User: The target is a UL30 family ribosomal protein: MEETKKTKAKKESSFEKDLGENKNKIEHKPSHGSGKITVVIRIAGEVKVKPEVRETLDRLRLRRKYTCILVKTHDKALMGMVDRVKYHVSYGEIEKDILEKLIRARAMSVKKEKINAGDISDEIIKGKSLSDLGLKPFFRLHPPRGGIRSKIQYPKGVLGNNKQDINKLVERML

The starting antibody Fv, with chains H: and L: each numbered sequentially, is: VH: QITLKESGPTLVKPTQTLTLTCTFSGFSVSSSSLIASWIRQPPGKALEWLALIEYEDWTDNNPSLKSRLTVTKDTSKNQVVLTMTNMDPVDTATYYCARENEYGAFDYWGQGTLVTVSS VL: DIQMTQSPSSLSTSVGDRVTITCRASQGISDELAWYQQKPGKAPKLLIYEASTLQSGVASRFSGSGSGTDFTFTISSLQPEDVATYFCQQTYNDLPTFGQGTKLEIK

Predicted starting complex, target first:
């Protein structure tokens, strides 16, 4: 799922970590199928991976290290699966310009046809899948330039929900 | 104890189509972790990757051979199948099937089958 | 295509000696490299992946190092059963490519 860049301005929040105030938690869910896309990247390839985690990674098509997928941020089922593997992946809401760069650099047409990254990114935001657009439903990224700081949960490390910082990570892996 | 075994003809004539079968034991080709490849080795020469198939039947072929290669799987027989058209004597090689680990290296190999292409 | 060049092409040495084989990639591949052993008439056997990670069940006398373009495979003390051809393979992109091999013999 894609978390928006919205968020917020100056908040961060540090202060008003909204203490379960329901109003603050009643943010509008992305409800209309267009807009928000979450990118998910497999980072940790521990030698011993629990069977249920391995199955979830495989169902998400994250079968190799540095494989990357797109998930509609409002898809509760897929985002629930992403949460199950949060100690093995980095994810967050991708910005449109970074999505376009990702598609231009790493997308693969099933028919080996020339692709227009701008048009493809627009259609993905409108709700089409990579498969609908004749593309493989995953990307293979390079190891990130500058390496990985630590394989612990964000913000101290790279794993889990990186929020908007996922865009910097994606760009380092193209 | 995962094992792979290649089977198929050992002699084909030029222009014929080669069909090779890789049978998996101890691992299901229906597994969502499947990435299986065909790799050949001409006598005395380096290994050459040919093609792969993964769980949802996504395939990739070596670009130098792409129109000649088809990889499919038969889940009822637990097999991966290579079809290679228009065989030529230069295609004489030992053909292996292999499975990828999570890092793109081939951790399980079949014993290989030598295919000779001659008139 | 990423070309993998091994050196030397063949090597003859004594039991107990340290063996070093190198592999160079035509472009940077980070640590995305594997090493294989192939005995005559047999399939390759994976020894090392990710440049330096030893495959399960492989003897500790085998090791690998390097990153970027230059990689080294080492046998710390050659044993008679190590007579084989050794290959590197890059795992960096969608077209796996292999080195031409290094044939290792005992004097």
């Amino acid at each position: 799922m894609e978390e928006t860049k919205k968020t917020k301005a100056k908040k961060e929040s540090s202060f008003e970590k909204d203490l379960g105030e329901n109003k603050n938690k009643i943010e509008h869910k992305p409800s209309h199928g267009s807009g928000k896309i979450t990118v998910v990247i497999r980072i940790a390839g521990e030698v011993k991976v629990k069977p249920e985690v391995r199955e979830t990674l495989d169902r998400l098509r994250l079968r190799r290290k540095y494989t990357c997928i797109l998930v509609k941020t409002h898809d509760k089922a897929l985002m629930g699966m992403v949460d199950r593997v949060k100690y093995h992946v980095s994810y967050g809401e991708i910005e449109k310009d970074i999505l376009e760069k990702l598609i231009r650099a790493r997308a693969m047409s099933v028919k080996k046809e020339k692709i227009n990254a701008g048009d493809i990114s627009d259609e993905i935001i409108k709700g089409k899948s990579l498969s609908d657009l004749g593309l493989k439903p995953f990307f293979r990224l390079h190891p990130p330039r500058g390496g990985i700081r630590s394989k612990i949960q964000y913000p101290k490390g790279v794993l889990g929900n990186n929020k908007q910082d996922i865009n910097k990570l994606v760009e380092r892996m193209l | 104890q995962i094992t792979l075994k290649e089977s198929g003809p050992t002699l084909v004539k030029p222009t014929q189509t080669l069909t090779l079968t890789c049978t998996f034991s101890g691992f299901s080709v229906s597994s969502s972790s499947l990435i299986a490849s065909w790799i050949r080795q001409p006598p005395g020469k380096a290994l050459e990757w040919l093609a792969l198939i993964e769980y949802e039947d996504w395939t990739d072929n070596n670009p130098s051979l792409k129109s000649r290669l088809t990889v499919t799987k038969d889940t009822s027989k637990n097999q991966v199948v290579l079809t290679m058209t228009n065989m030529d004597p230069v295609d004489t090689a030992t053909y292996y099937c292999a499975r990828e680990n999570e890092y793109g290296a081939f951790d399980y190999w079949g014993q290989g089958t030598l295919v000779t292409v001659s008139s | 295509d990423i070309q993998m060049t091994q050196s030397p092409s063949s090597l003859s040495t004594s039991v107990g000696d340290r063996v070093t084989i190198t592999c160079r990639a035509s472009q940077g591949i980070s640590d995305e490299l594997a090493w294989y052993q192939q005995k005559p008439g047999k399939a390759p056997k994976l020894l090392i992946y990710e440049a330096s990670t030893l495959q399960s069940g492989v003897a500790s006398r085998f090791s690998g190092s390097g990153s970027g373009t230059d990689f080294t495979f080492t046998i710390s003390s050659l044993q008679p059963e190590d007579v084989a051809t050794y290959f590197c393979q890059q795992t960096y992109n969608d077209l796996p490519t292999f080195g031409q091999g290094t044939k290792l013999e005992i004097k």

Model: All structures and binding outcomes here are predicted, not measured.

User: L:Glu50 forms a salt bridge with the target's Lys65. Which direction does predicted affinity move with L:E50L?

Model: Sharply downward, so the start remains the reference. The mutant has no reliable pose, probably because leucine cannot pair with lysine's positive charge.

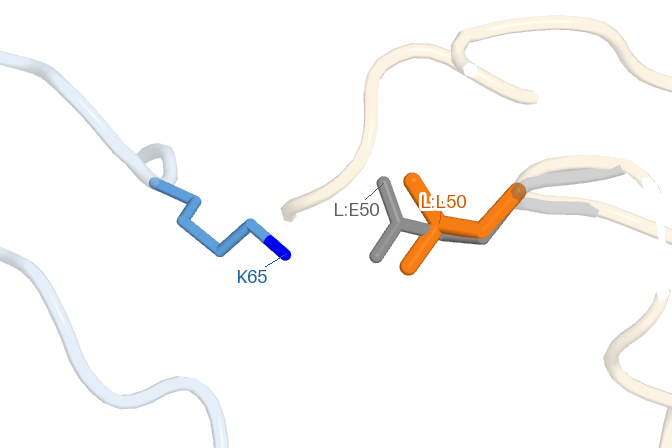
L:E50L overlaid on the reference pose, with the old side chain gray, the new orange and target Lys65 blue. The close-ups each come from a single predicted structure, whose polar contacts are dashed; the text counts only contacts that most of the models share.

User: L:Asp94 pairs with target Arg140. Is the computed effect of L:D94N on affinity positive, negative, or null?

Model: Strongly negative, and the docking becomes uncertain. Asparagine keeps roughly the same shape, which suggests that the charge is what matters.

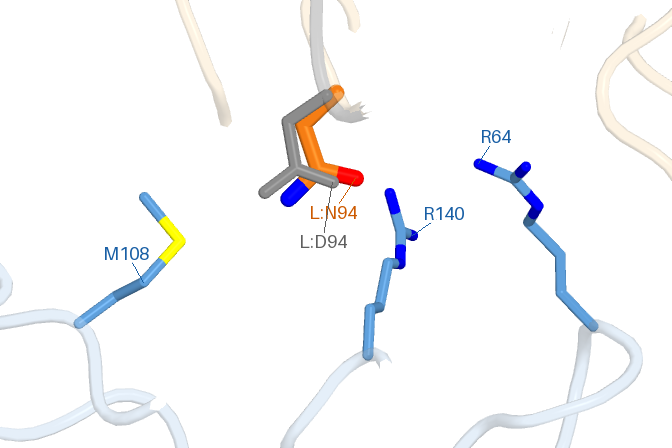
L:D94N overlaid on the reference pose, with target Arg64, Met108 and Arg140.

User: H:Tyr103 rests against target Gly45 and Lys65. Would H:Y103K be a step backward?

Model: Yes, predicted binding worsens greatly, with no dependable pose. Losing the ring likely costs packing, while the new charge may repel Lys65.

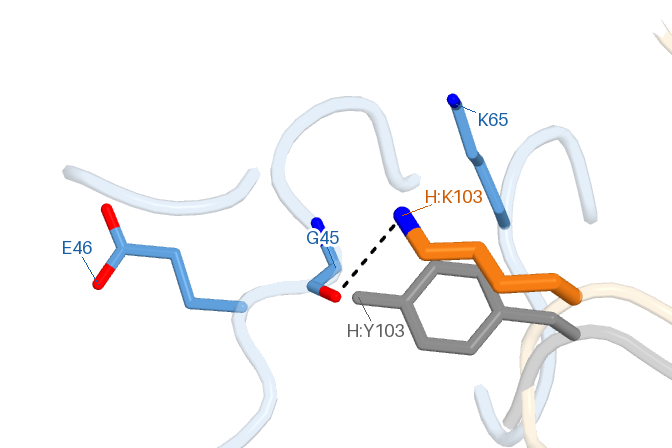
H:Y103K with target Gly45, Glu46 and Lys65.

User: H:Glu56 makes a salt bridge to target Arg61. Where does modelled affinity go with H:E56T?

Model: Downward. The binder's placement is unclear, but threonine is short and neutral, so the lost bridge is a plausible cause.

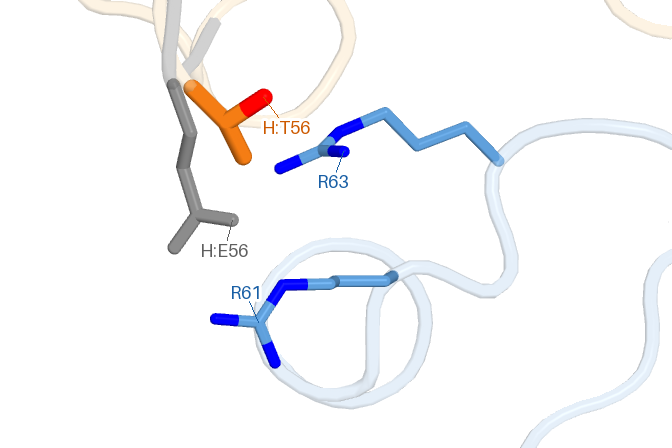
H:E56T overlaid on the reference pose, with target Arg61 and Arg63.

User: H:Ile35 lies against target Arg64. Is the predicted effect of H:I35Y positive, negative, or null?

Model: Negative, and no trustworthy pose emerges. Tyrosine may be too bulky for the space beside that arginine.

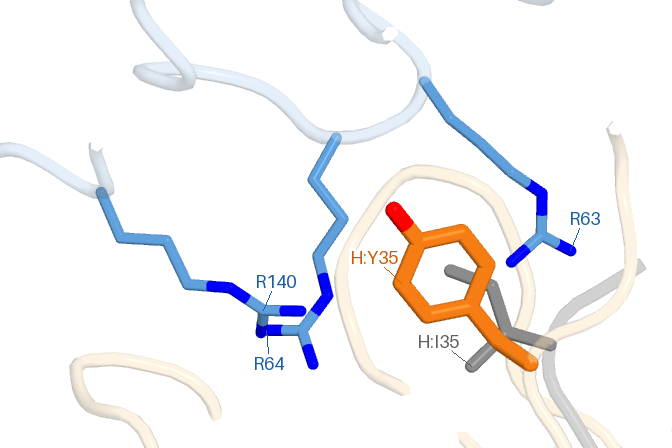
H:I35Y with target Arg63, Arg64 and Arg140.

User: Back at L:Glu50, the partner of target Lys65, would L:E50F set the binder back?

Model: Yes, expected binding is far weaker, and the complex is unresolved. Phenylalanine and leucine both remove the acid, so hydrophobic bulk seems a poor substitute for the salt bridge.

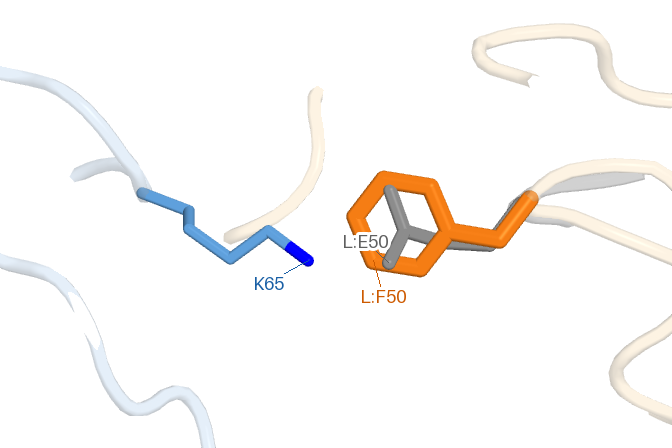
L:E50F overlaid on the reference pose, with target Lys65.

User: H:Glu54 only grazes target Arg63 and Phe138. Which way does predicted affinity move with H:E54N?

Model: Steeply downward, without a settled pose. Such light contacts don't explain the loss, though the acid may help offset the target's nearby positive charge.

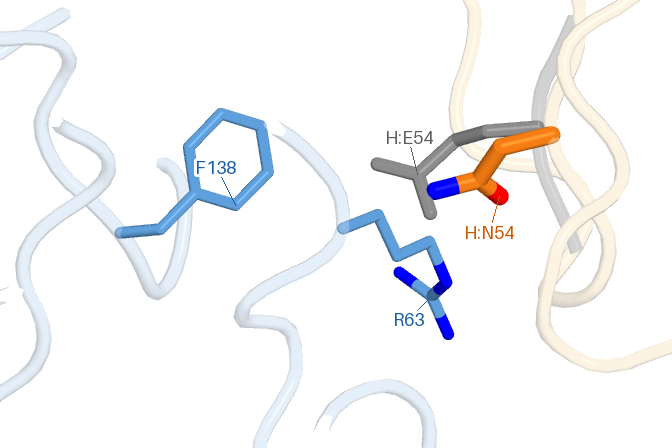
H:E54N overlaid on the reference pose, with target Arg63 and Phe138.

User: L:Asp31 has no consistent target contact. Is the computed effect of L:D31E positive, negative, or null?

Model: Positive, and this mutant becomes the reference. L:Glu31 also lacks a steady partner, although H:Thr59 gains a backbone hydrogen bond to target Lys136. The longer acid might bring its charge nearer the target, but the local contacts offer no explanation.

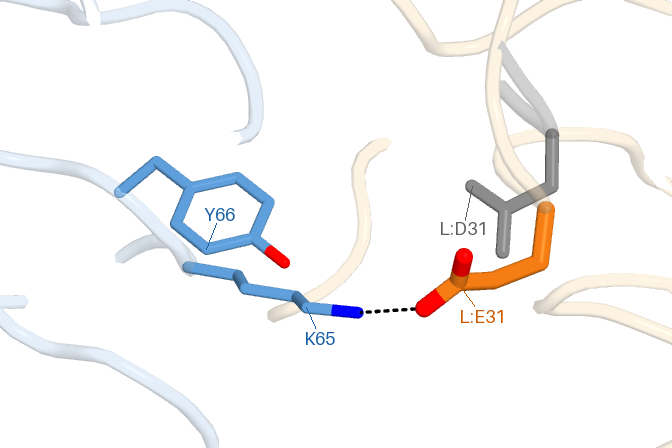
L:D31E with target Lys65 and Tyr66.

User: L:Glu32 pairs with target Lys65 and leans on Pro143. Would L:E32D be a step backward?

Model: Yes, a large one in predicted binding. L:Asp32 keeps the bridge but loses Pro143. Elsewhere, L:Thr53 meets target Val47, and H:Asp60 loses its salt bridge to target Lys136. Side-chain length apparently matters here even when charge is preserved.

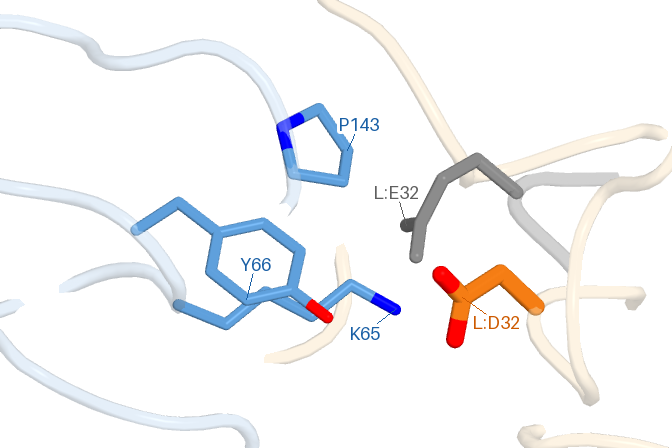
L:E32D with target Lys65, Tyr66 and Pro143.

User: H:Tyr103 now hydrogen-bonds to the target's Gly45 backbone and touches Lys65. Which direction does modelled affinity take with H:Y103H?

Model: It stays about where it is, and the reference keeps tyrosine. Histidine preserves both contacts, adding packing against Gly45 and a hydrogen bond to Lys65. A polar ring seems to supply what lysine could not.

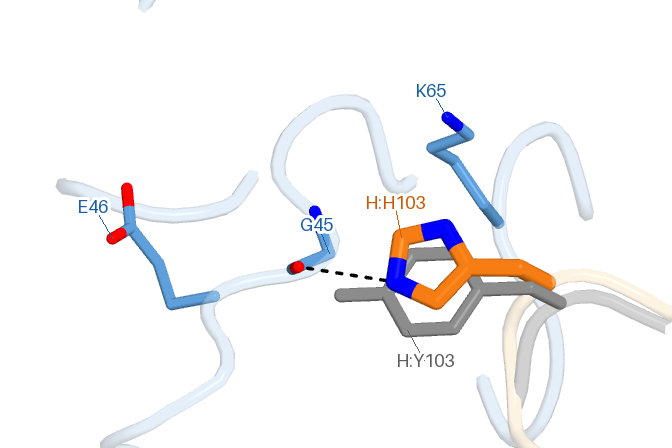
H:Y103H with target Gly45, Glu46 and Lys65.

User: L:Glu31 has no regular partner on the target. Is the predicted effect of L:E31R positive, negative, or null?

Model: Negative. Arginine finds no partner either, although H:Glu54 gains packing against target Phe138 and H:Trp58 against target Leu135. A positive charge is probably unwelcome near this basic surface.

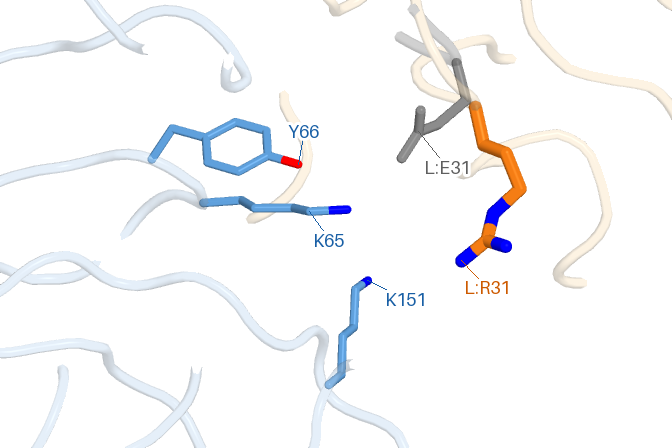
L:E31R with target Lys65, Tyr66 and Lys151.

User: H:Ser32 touches target Asp58 and makes a backbone hydrogen bond to Arg63. Would H:S32R be a step backward?

Model: No, a large step forward in predicted binding, making this the reference. Arginine keeps both contacts and also lies against target Arg59, while H:Glu56 gains a salt bridge to target Arg63. The longer side chain likely adds packing, and the acidic Asp58 may accommodate its charge.

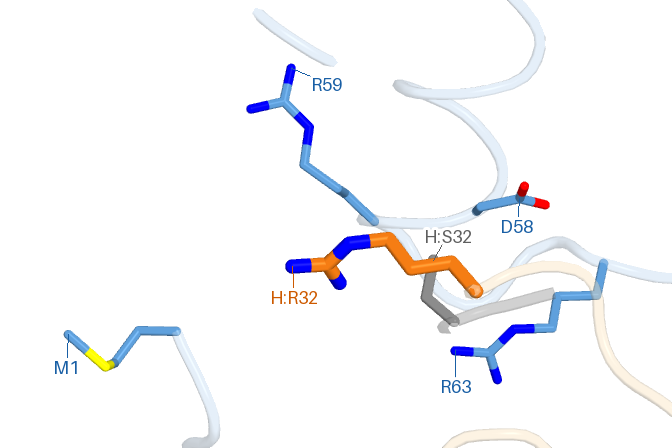
H:S32R with target Asp58, Arg59 and Arg63.

User: Returning to the unpartnered L:Glu31, where does computed affinity go with L:E31K?

Model: Downward. Lysine forms a salt bridge with target Glu46 but sits close to the like-charged Lys65, and L:Asp94 loses a bridge to target Arg106. Both basic replacements trail glutamate, which points to repulsion.

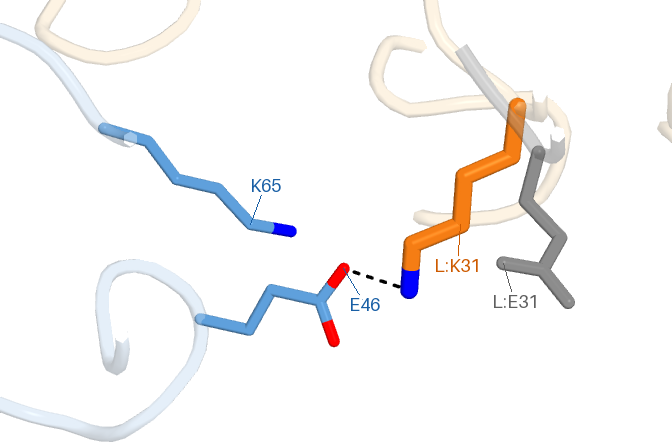
L:E31K with target Glu46 and Lys65.

User: H:Ser33 just brushes target Asp58. Is the expected effect of H:S33D positive, negative, or null?

Model: Strongly negative, with no reliable placement of the binder. The two aspartates probably repel each other, so even this largely basic site does not suit acids everywhere.

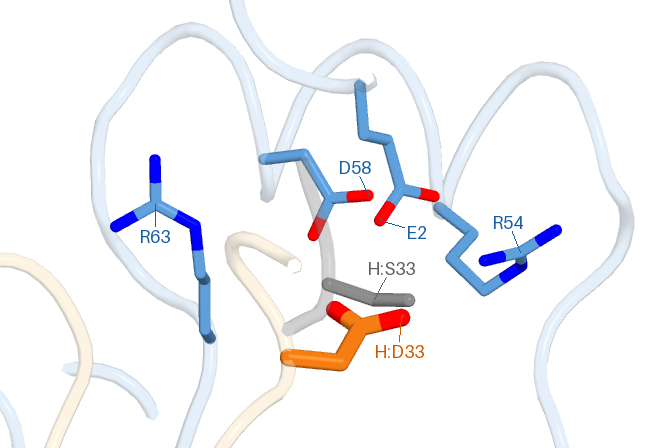
H:S33D with target Arg54, Asp58 and Arg63.

User: L:Tyr92 sits against target His142 and Pro143. Would L:Y92T set the binder back?

Model: No, predicted binding improves, and this mutant becomes the reference. Threonine gives up His142, keeps Pro143 and makes a backbone hydrogen bond to target Arg64. The binder shifts: L:Gly28 gains a backbone hydrogen bond to His142 and L:Glu32 settles against target Lys65 and Tyr66, while H:Asp60 loses its bridge to target Lys136. The smaller residue may let the light chain seat more closely.

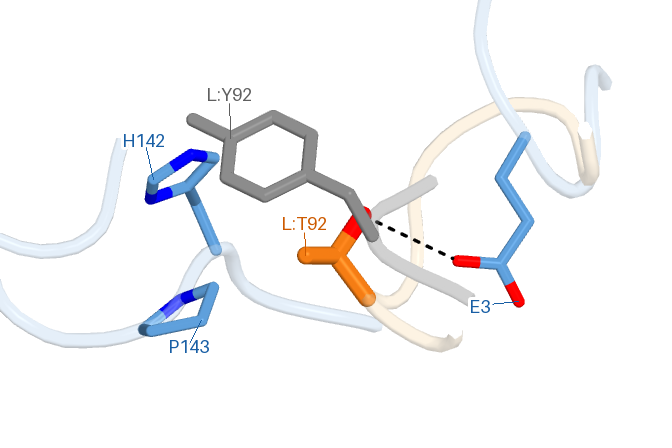
L:Y92T with target His142 and Pro143.

User: H:Thr59 has a backbone hydrogen bond to target Lys136. Which way does modelled affinity move with H:T59V?

Model: Essentially nowhere, so threonine stays. The pose moves but the bond survives, presumably because it does not need the side-chain hydroxyl.

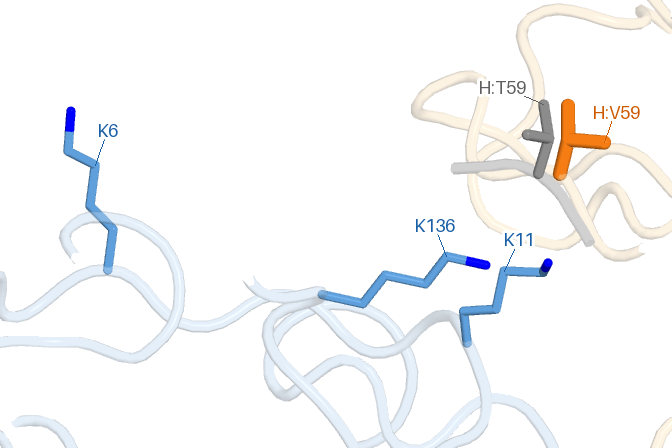
H:T59V with target Lys6, Lys11 and Lys136.

User: H:Gly104 makes only glancing contact with target Arg64. Is the predicted effect of H:G104D positive, negative, or null?

Model: Strongly negative. Aspartate forms a salt bridge with Arg64 and L:Gln27 gains a hydrogen bond to target His142, but the binder is displaced. H:Glu54 loses its packing with target Phe138, H:Tyr55 its packing with target Arg63, and L:Thr92 its bond to Arg64. Making room for a side chain seems to cost more than the bridge returns.

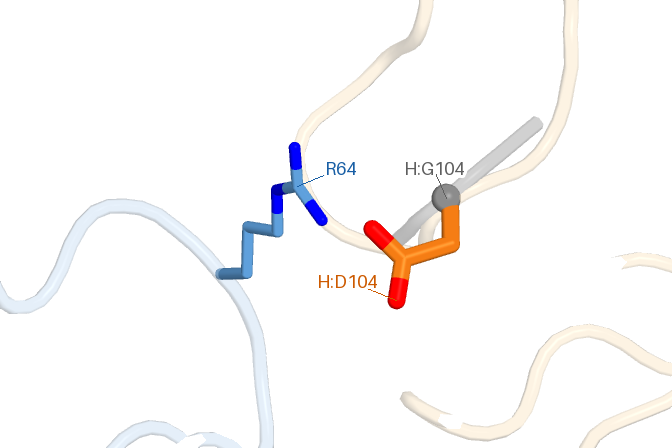
H:G104D with target Arg64.

User: Which design ranks highest overall?

Model: The one carrying H:S32R/L:D31E/L:Y92T, which has a confidently modelled interface and is predicted to bind far better than the start: VH: QITLKESGPTLVKPTQTLTLTCTFSGFSVSSRSLIASWIRQPPGKALEWLALIEYEDWTDNNPSLKSRLTVTKDTSKNQVVLTMTNMDPVDTATYYCARENEYGAFDYWGQGTLVTVSS VL: DIQMTQSPSSLSTSVGDRVTITCRASQGISEELAWYQQKPGKAPKLLIYEASTLQSGVASRFSGSGSGTDFTFTISSLQPEDVATYFCQQTTNDLPTFGQGTKLEIK

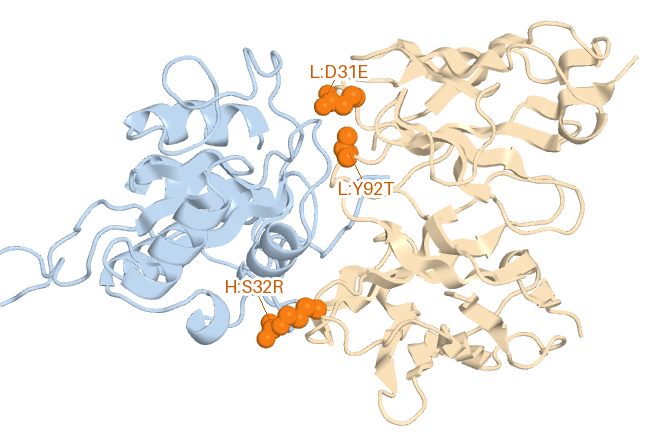
The final complex, with the target pale blue, the binder pale orange and the H:S32R/L:D31E/L:Y92T side chains as orange spheres.

User: What does this target want from a binder?

Model: The predictions favor acids facing its lysines and arginines. In the final model, L:Glu31, L:Glu32 and L:Glu50 surround target Lys65, with L:Glu31 also reaching Lys151. H:Glu54 pairs with target Arg140, H:Glu56 with Arg61 and Arg63, and L:Asp94 with Arg106. H:Glu100 bridges to target Arg64 and H:Glu102 to Arg42 and Arg54, while H:Trp58 supplies packing and L:Asn93 hydrogen bonds, though no mutant tests these four positions.

Around those charges, the predictions favor arginine at H:32, a polar ring at H:103, isoleucine over tyrosine at H:35, threonine over tyrosine at L:92, and glycine over aspartate at H:104. They argue against neutralizing the tested acids, shortening L:Glu32, putting a positive charge at L:31, or placing an acid at H:33 beside target Asp58. A new salt bridge is not enough when it unsettles the contacts around it.